Scientist: The binder covers a mostly helical surface of 5-formyltetrahydrofolate cyclo-ligase from an Erysipelotrichia bacterium.

The target sequence is MNKDKQRKIIRNRLKRLSIFEKMVYSDIISQKLFDLIEVYNPKIVMSYMALEDEVNLKRLHSLLSRKGIKLCFPVVEEDVINAYMSNRFAKGRFNILQPEDGIMIKKEDIDIIVVPCVGFDNNANRLGHGKGYYDKYLQDYQGKKFSAAFEIQKLNKIDTEQNDVKMNRIITEKGVYL

The starting minibinder is SESIVKQIEDNPKKLMEVAMKQLGDNEEATVTLEDDKGKKYELVFPRKEFIEGFKGGAKDPKFKKKMDEALKKVQ

Predicted structure:
Amino acid sequence: MNKDKQRKIIRNRLKRLSIFEKMVYSDIISQKLFDLIEVYNPKIVMSYMALEDEVNLKRLHSLLSRKGIKLCFPVVEEDVINAYMSNRFAKGRFNILQPEDGIMIKKEDIDIIVVPCVGFDNNANRLGHGKGYYDKYLQDYQGKKFSAAFEIQKLNKIDTEQNDVKMNRIITEKGVYL
Amino acid sequence: SESIVKQIEDNPKKLMEVAMKQLGDNEEATVTLEDDKGKKYELVFPRKEFIEGFKGGAKDPKFKKKMDEALKKVQ
């Protein structure tokens, strides 16, 4: 199946979730993801500021911060991702909240990366937004890669390409995949 | 599946009512639920987003209808 068709199917499915379901499932997913992350005793976690139709990770970020785990966030600069630690955010490229200033964090210093996804399958294959920024960034990343998704974003199969990067785990409100 | 998701999907009215009672004049409500293994989950409902749920457009009609009915009874 064409990846663009799969993205359209997922967008249509996401319309079926109410704002209350998104809020509730997002908190459940955040707590499950925090429990998973905590097992690794990480010092630095890269996360992202979720889009409207993505799992809201504000709860996860609060939980990580309370444990003294440092957070960094992506900024797309010249078509590549760089990670920054900052406590100031503003809307940037693609109307996404991102750090305004801060300290760049080297990829090798990030213990866990929480990766956005549009869809996933039972083997923790990830369907992204189609720009390839995360697949490029993750090619040489040696740490753990986790994604959060609503269960309704699950596909039967994602046809992987050579440069696609598989997640170590994908967490939904109903399950843990791989 | 987690029992916490089942609790929510089986009786969304109860969750709505507890959240509305805790909101009162506050800017957010925190509702704690417990799964069948005793693990606690904190659900946070910011006032603005919680109220805007009725204004937000297309959603699952069954779930939305249940939540709309619960909100009427609490208001």
């Amino acid at each position: 199946m064409n990846k663009d068709k799969q993205r359209k199917i997922i967008r249509n499915r996401l319309k079926r979730l109410s704002i209350f379901e998104k809020m509730v499932y997002s908190d459940i997913i955040s707590q499950k993801l925090f429990d998973l992350i905590e097992v690794y005793n990480p010092k630095i976690v890269m996360s992202y500021m979720a889009l409207e139709d993505e799992v809201n990770l504000k709860r996860l970020h609060s939980l990580l911060s309370r444990k003294g785990i440092k957070l960094c966030f992506p900024v797309v600069e010249e078509d590549v991702i760089n990670a920054y630690m900052s406590n100031r955010f503003a809307k940037g490229r693609f109307n996404i909240l991102q750090p305004e200033d801060g300290i760049m964090i080297k990829k090798e210093d990030i213990d866990i990366i929480v990766v956005p996804c549009v869809g996933f399958d039972n083997n923790a294959n990830r369907l992204g937004h189609g720009k390839g920024y995360y697949d490029k960034y993750l090619q040489d990343y040696q740490g753990k890669k986790f994604s959060a998704a609503f269960e309704i974003q699950k596909l039967n199969k994602i046809d992987t390409e050579q440069n696609d990067v598989k997640m170590n785990r994908i967490i939904t409100e109903k399950g843990v995949y791989l | 599946s987690e029992s916490i998701v089942k609790q929510i999907e089986d009786n969304p009215k109860k969750l709505m009512e507890v959240a509305m009672k805790q909101l009162g004049d506050n800017e957010e409500a925190t509702v704690t639920l417990e799964d069948d293994k005793g693990k606690k989950y904190e659900l946070v409902f910011p006032r603005k987003e919680f109220i805007e749920g009725f204004k937000g457009g297309a959603k699952d009609p069954k779930f939305k209808k249940k939540m709309d009915e619960a909100l009427k009874k609490v208001q």

What is that surface like?

Colleague: The target presents a hydrophobic strip of I19, F20, M23, V24 and I28, bordered by polar residues including D27, Q31, D35, R59 and K174. All structures and outcomes here are computed, not measured.

Scientist: What about F to R at binder position 63?

Colleague: F63, in helix 4, rests against target F20. The mutation is expected to enhance affinity. Arginine forms a salt bridge with target E21 and a hydrogen bond to the R16 backbone, probably suiting this polar rim. This mutant becomes the current lead.

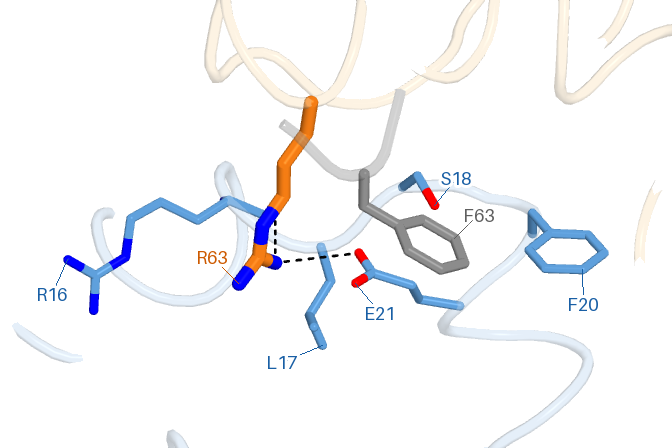
F to R at position 63 near target R16, F20 and E21, with the old side chain gray, the new orange and target residues blue. Dashes in these pictures mark polar contacts in a single prediction; the text follows the consensus of the predictions, so the two can differ.

Scientist: And I to L at position 8 with E to I at position 9?

Colleague: In helix 1, I8 touches target V24, while E9 hydrogen-bonds to Y25 and pairs with K174. Affinity is expected to fall sharply, and the binder has no reliable placement. Isoleucine cannot make those polar bonds, though either mutation could be responsible.

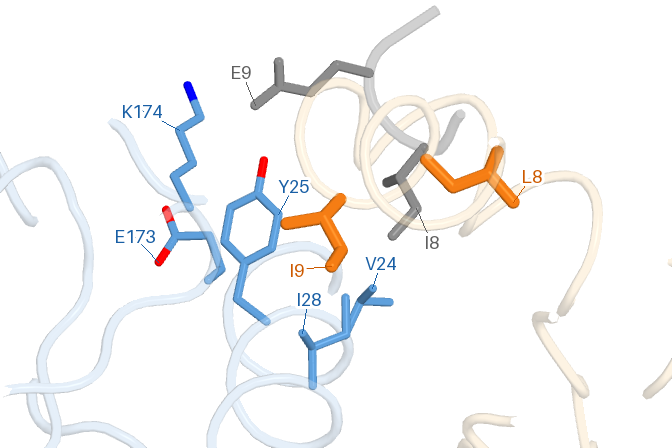
I to L at position 8 and E to I at position 9, overlaid on the earlier pose near target V24, Y25 and K174.

Scientist: E to W at position 2?

Colleague: E2, in helix 1, only grazes target K174. This is expected to reduce affinity. Tryptophan lies against K174 and hydrogen-bonds to its backbone, but binder L15 loses target V24, and binder E42 its backbone bond to R59. Accommodating the large ring may disturb the fit elsewhere.

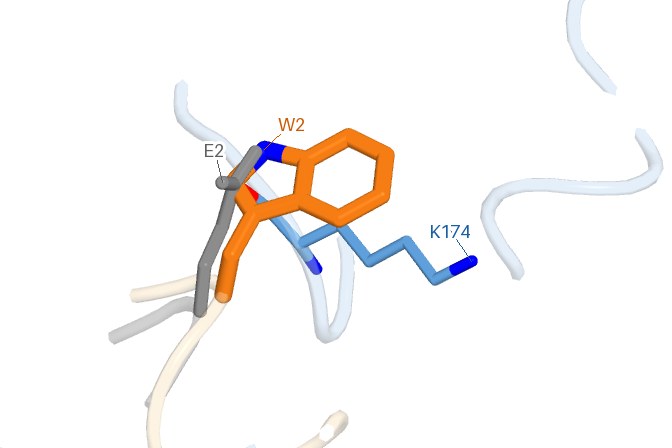
E to W at position 2, with target K174.

Scientist: What does E to D at position 42 do?

Colleague: E42, on strand 2, makes backbone hydrogen bonds to target Q31 and R59, plus a salt bridge with R59. Expected affinity hardly changes. The shorter acid preserves all of these, and the current lead stays.

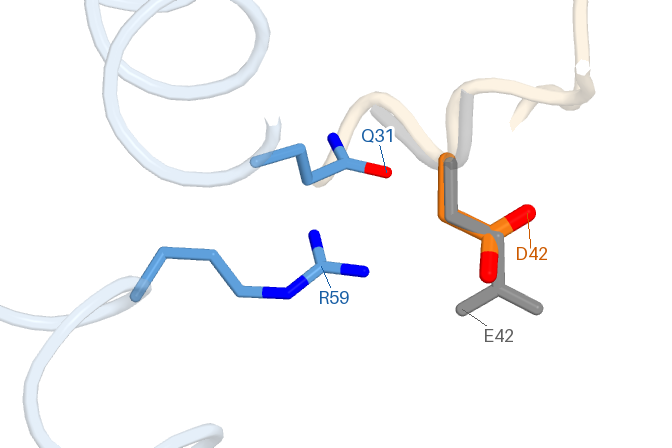
E to D at position 42, with target Q31 and R59.

Scientist: M to H at position 16?

Colleague: M16, in helix 2, leans on target F20. A large reduction in affinity is expected, with no dependable pose. Histidine is more polar and less flexible, so it probably fits poorly against that ring.

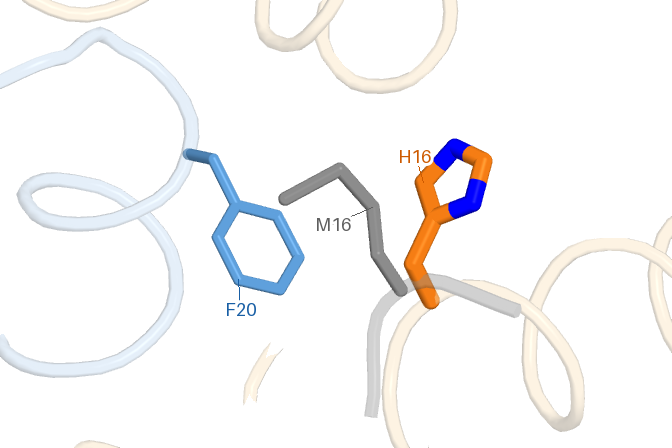
M to H at position 16, with target F20.

Scientist: Suppose we combine F to L at position 45 with R to A at position 63.

Colleague: F45, on strand 2, covers target F20, M23 and V24, while R63 engages R16 and E21. The pair is expected to reduce affinity greatly, leaving the binding mode uncertain. Less hydrophobic coverage, lost polar bonds or both could explain it.

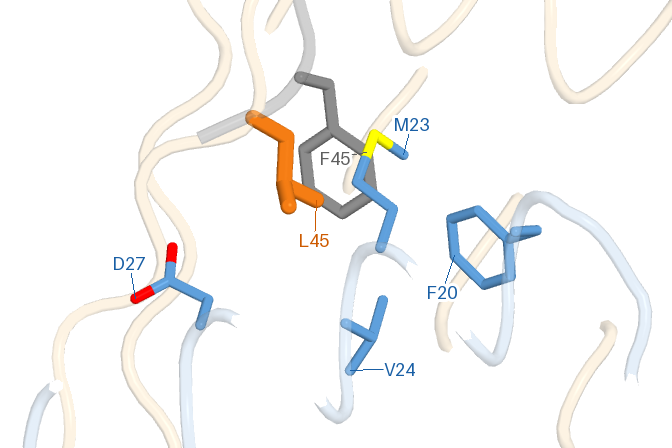
F to L at position 45, with target F20, M23, V24 and D27.

Scientist: G to E at position 56?

Colleague: G56, in helix 3, just brushes target I19. Here affinity is expected to rise. Glutamate nestles against target S18 and I19 and hydrogen-bonds to the I19 backbone, apparently outweighing the contacts binder L15 and F45 lose with F20. This becomes the current lead.

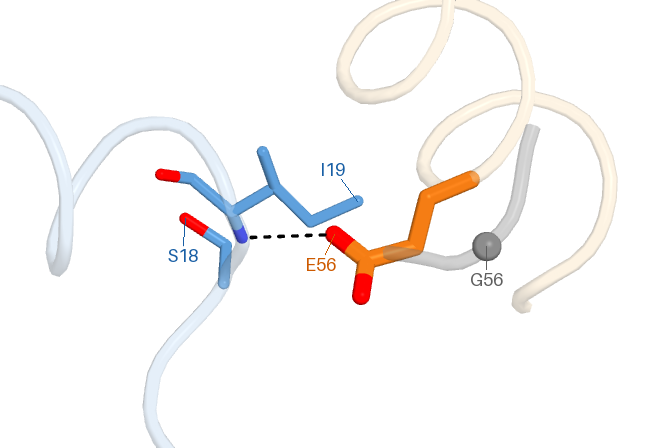
G to E at position 56, with target S18 and I19.

Scientist: How does E to D at position 42 fare in this background?

Colleague: E42 still has its backbone bonds to target Q31 and R59 and its salt bridge. Again, expected affinity is about level. Aspartate keeps the backbone bonds but loses the salt bridge, suggesting that the charge pair contributes little. We keep E42.

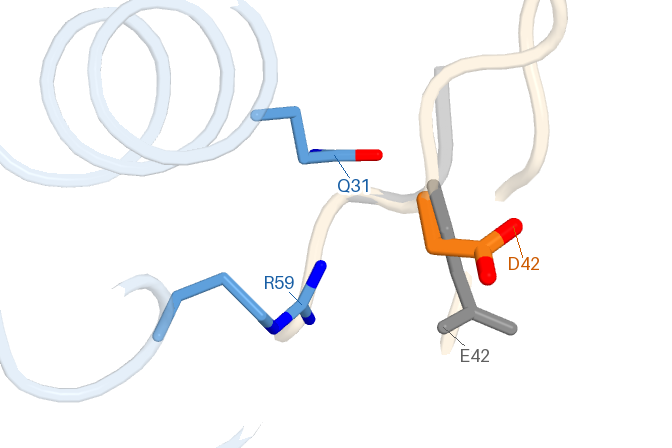
E to D at position 42, beside target Q31 and R59.

Scientist: K to Y at position 39?

Colleague: K39, on strand 2, forms a salt bridge with target D35. Tyrosine is expected to reduce affinity severely, and no convincing complex emerges. Losing the positive charge opposite that acid is a likely cause, though the ring's bulk may also matter.

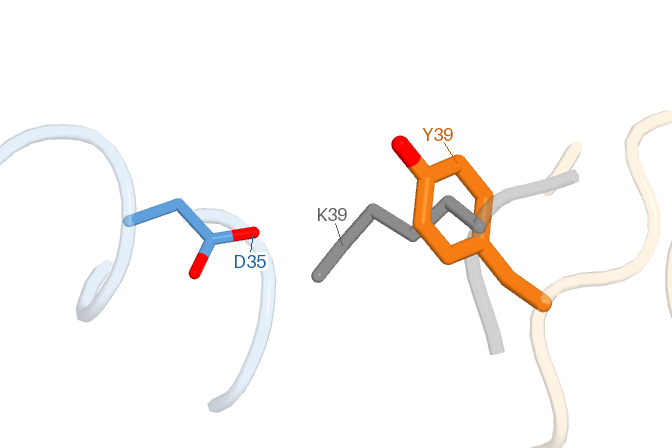
K to Y at position 39, with target D35.

Scientist: And K to E at position 66?

Colleague: K66, in helix 4, has no lasting contact with the target. The mutation is expected to leave affinity essentially unchanged. Glutamate makes none either, presumably why reversing the charge is tolerated. It is not carried forward.

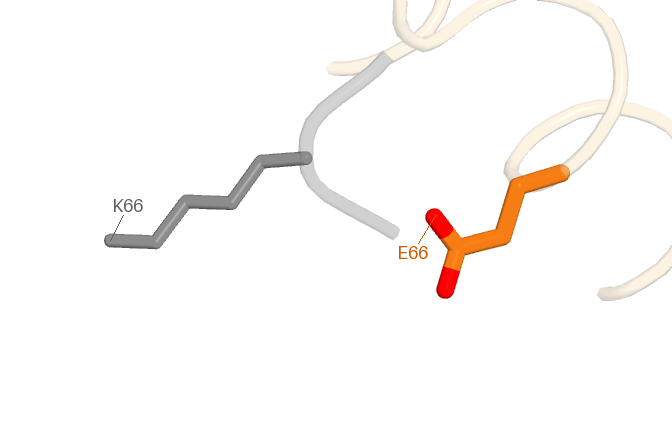
K to E at position 66, with the old binder overlaid on the new pose and no target residue close enough to draw.

Scientist: L to R at position 43?

Colleague: L43, on strand 2, sits against target V24. Expected affinity drops steeply, and the binder cannot be placed with confidence. A long, charged side chain probably suits this hydrophobic spot badly.

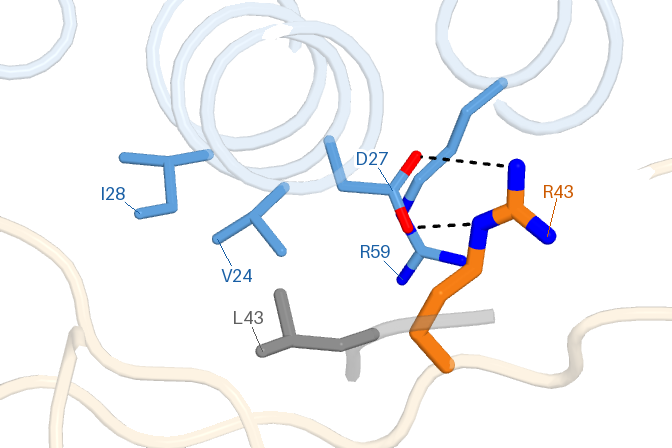
L to R at position 43, with target V24, D27, I28 and R59.

Scientist: What about S to N at position 1 with G to Y at position 53?

Colleague: The terminal S1 skims target K32 and E173, and G53, in helix 3, skims I19 and F20. Together the mutations are expected to reduce affinity substantially. Asparagine remains marginal. Tyrosine presses against I19 and F20, and binder L15 regains F20, but binder F50 loses F20 and E56 loses its bond to I19. The ring may be too large, although its effect is not isolated.

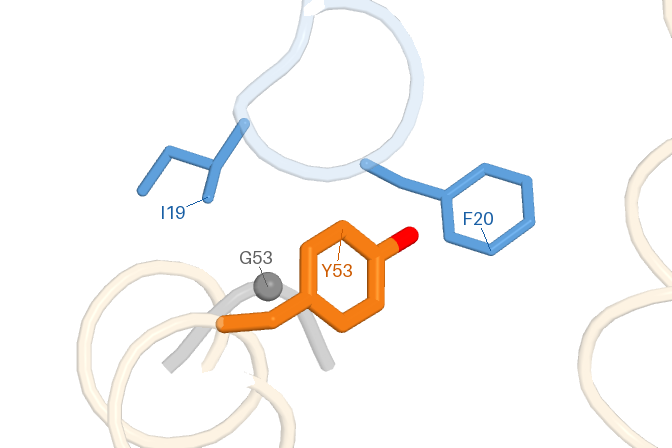
G to Y at position 53, with target I19 and F20.

Scientist: G to V at position 53, alone?

Colleague: Starting from the same glycine, with its faint contact to target I19 and F20, valine is expected to enhance affinity. It fits against both, and binder L15 and F45 regain F20, though F50 loses it. A compact hydrophobic group seems to fill the gap while sparing the E56 hydrogen bond. This is now the current lead.

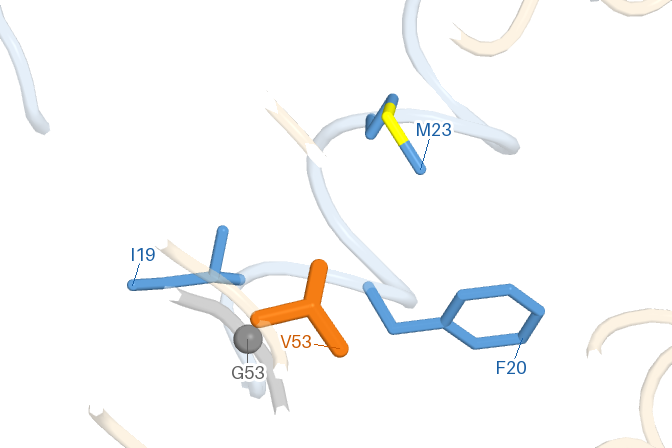
G to V at position 53, with target I19, F20 and M23.

Scientist: Y to L at position 41 with L to Y at position 43?

Colleague: Y41 spreads across target I28, Q31 and K32, while L43 now lightly touches V24, D27 and I28. The exchange is expected to reduce affinity heavily and yields no trustworthy pose. Leucine may cover too little, or tyrosine may crowd the strand against the target.

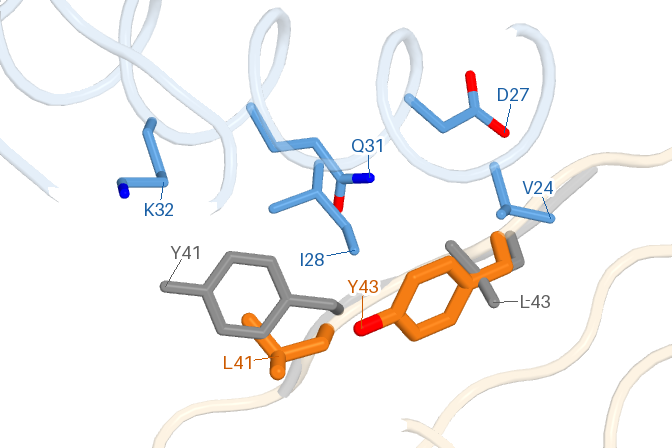
Y to L at position 41 and L to Y at position 43, overlaid on the earlier pose near target V24, I28 and Q31.

Scientist: E to F at position 52?

Colleague: E52, in helix 3, lies against target I19. A major loss of affinity is expected. Phenylalanine still meets I19, but the binder shifts. Despite new contacts elsewhere, binder I4 leaves target I28, and V5 leaves E173 and K174. The ring seems to favor a pose that loosens helix 1.

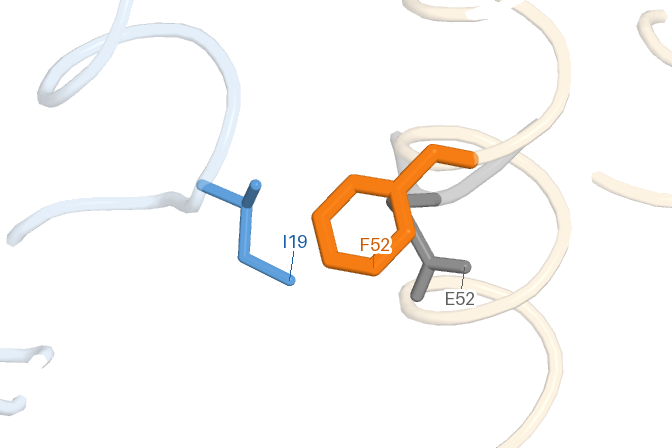
E to F at position 52, with target I19.

Scientist: F to L at position 54 with R to K at position 63?

Colleague: By now neither F54, in helix 3, nor R63 touches the target consistently. This mutant is expected to enhance affinity and becomes the current lead. Neither replacement makes lasting contact, so the interface does not explain the gain, and neither mutation can be credited alone.

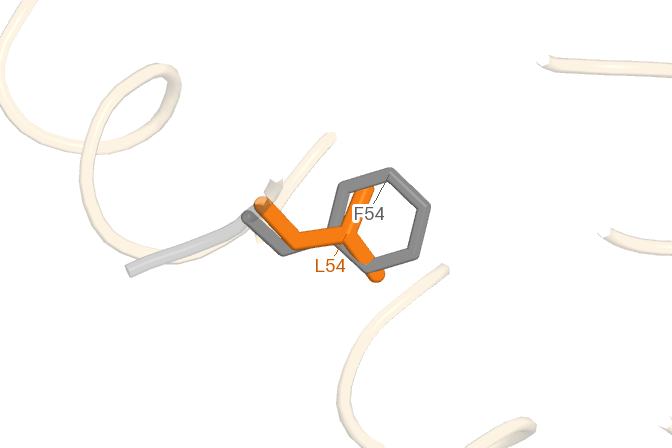
F to L at position 54, with no target residue close enough to draw.

Scientist: E to Q at position 2?

Colleague: E2 still only grazes target K174. No appreciable change in affinity is expected. Glutamine makes closer contact with K174, apparently to little benefit, so E2 stays.

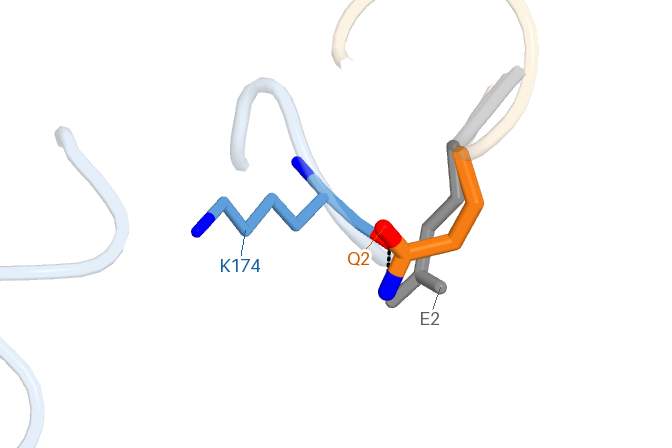
E to Q at position 2, with target K174.

Scientist: Which design comes out best overall?

Colleague: The current lead, which differs from the start by V53, L54, E56 and K63. It has a confidently modelled interface and is expected to enhance affinity greatly over the starting design.

Its sequence is SESIVKQIEDNPKKLMEVAMKQLGDNEEATVTLEDDKGKKYELVFPRKEFIEVLKEGAKDPKKKKKMDEALKKVQ

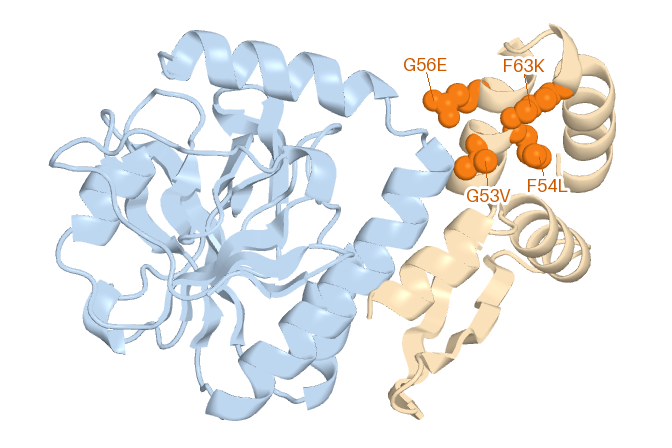
The whole final complex, with the target pale blue, the binder pale orange and side chains that differ from the start as orange spheres.

Scientist: So what does this target want from a binder?

Colleague: The predictions favor well-fitted hydrophobic cover for its strip: binder M16 on F20, I8 and L43 on V24, F45 across F20, M23 and V24, Y41 over I28, and a compact valine at 53 against I19 and F20. Around the edge, they favor complementary polar groups: binder K39 opposite D35, E9 reaching Y25 and K174, and E56 bonding to the I19 backbone. Support for I8, E9, Y41 and F45 comes from contacts and paired mutations, so it is less direct. Binder positions 42 and 44 attach to target Q31, R59 and D27 through backbone hydrogen bonds, and either acid serves at 42.

The predictions disfavor histidine at binder position 16, arginine at 43, and large aromatics at 2, 39, 52 and probably 53. An added contact appears useful only when the rest of the interface stays seated.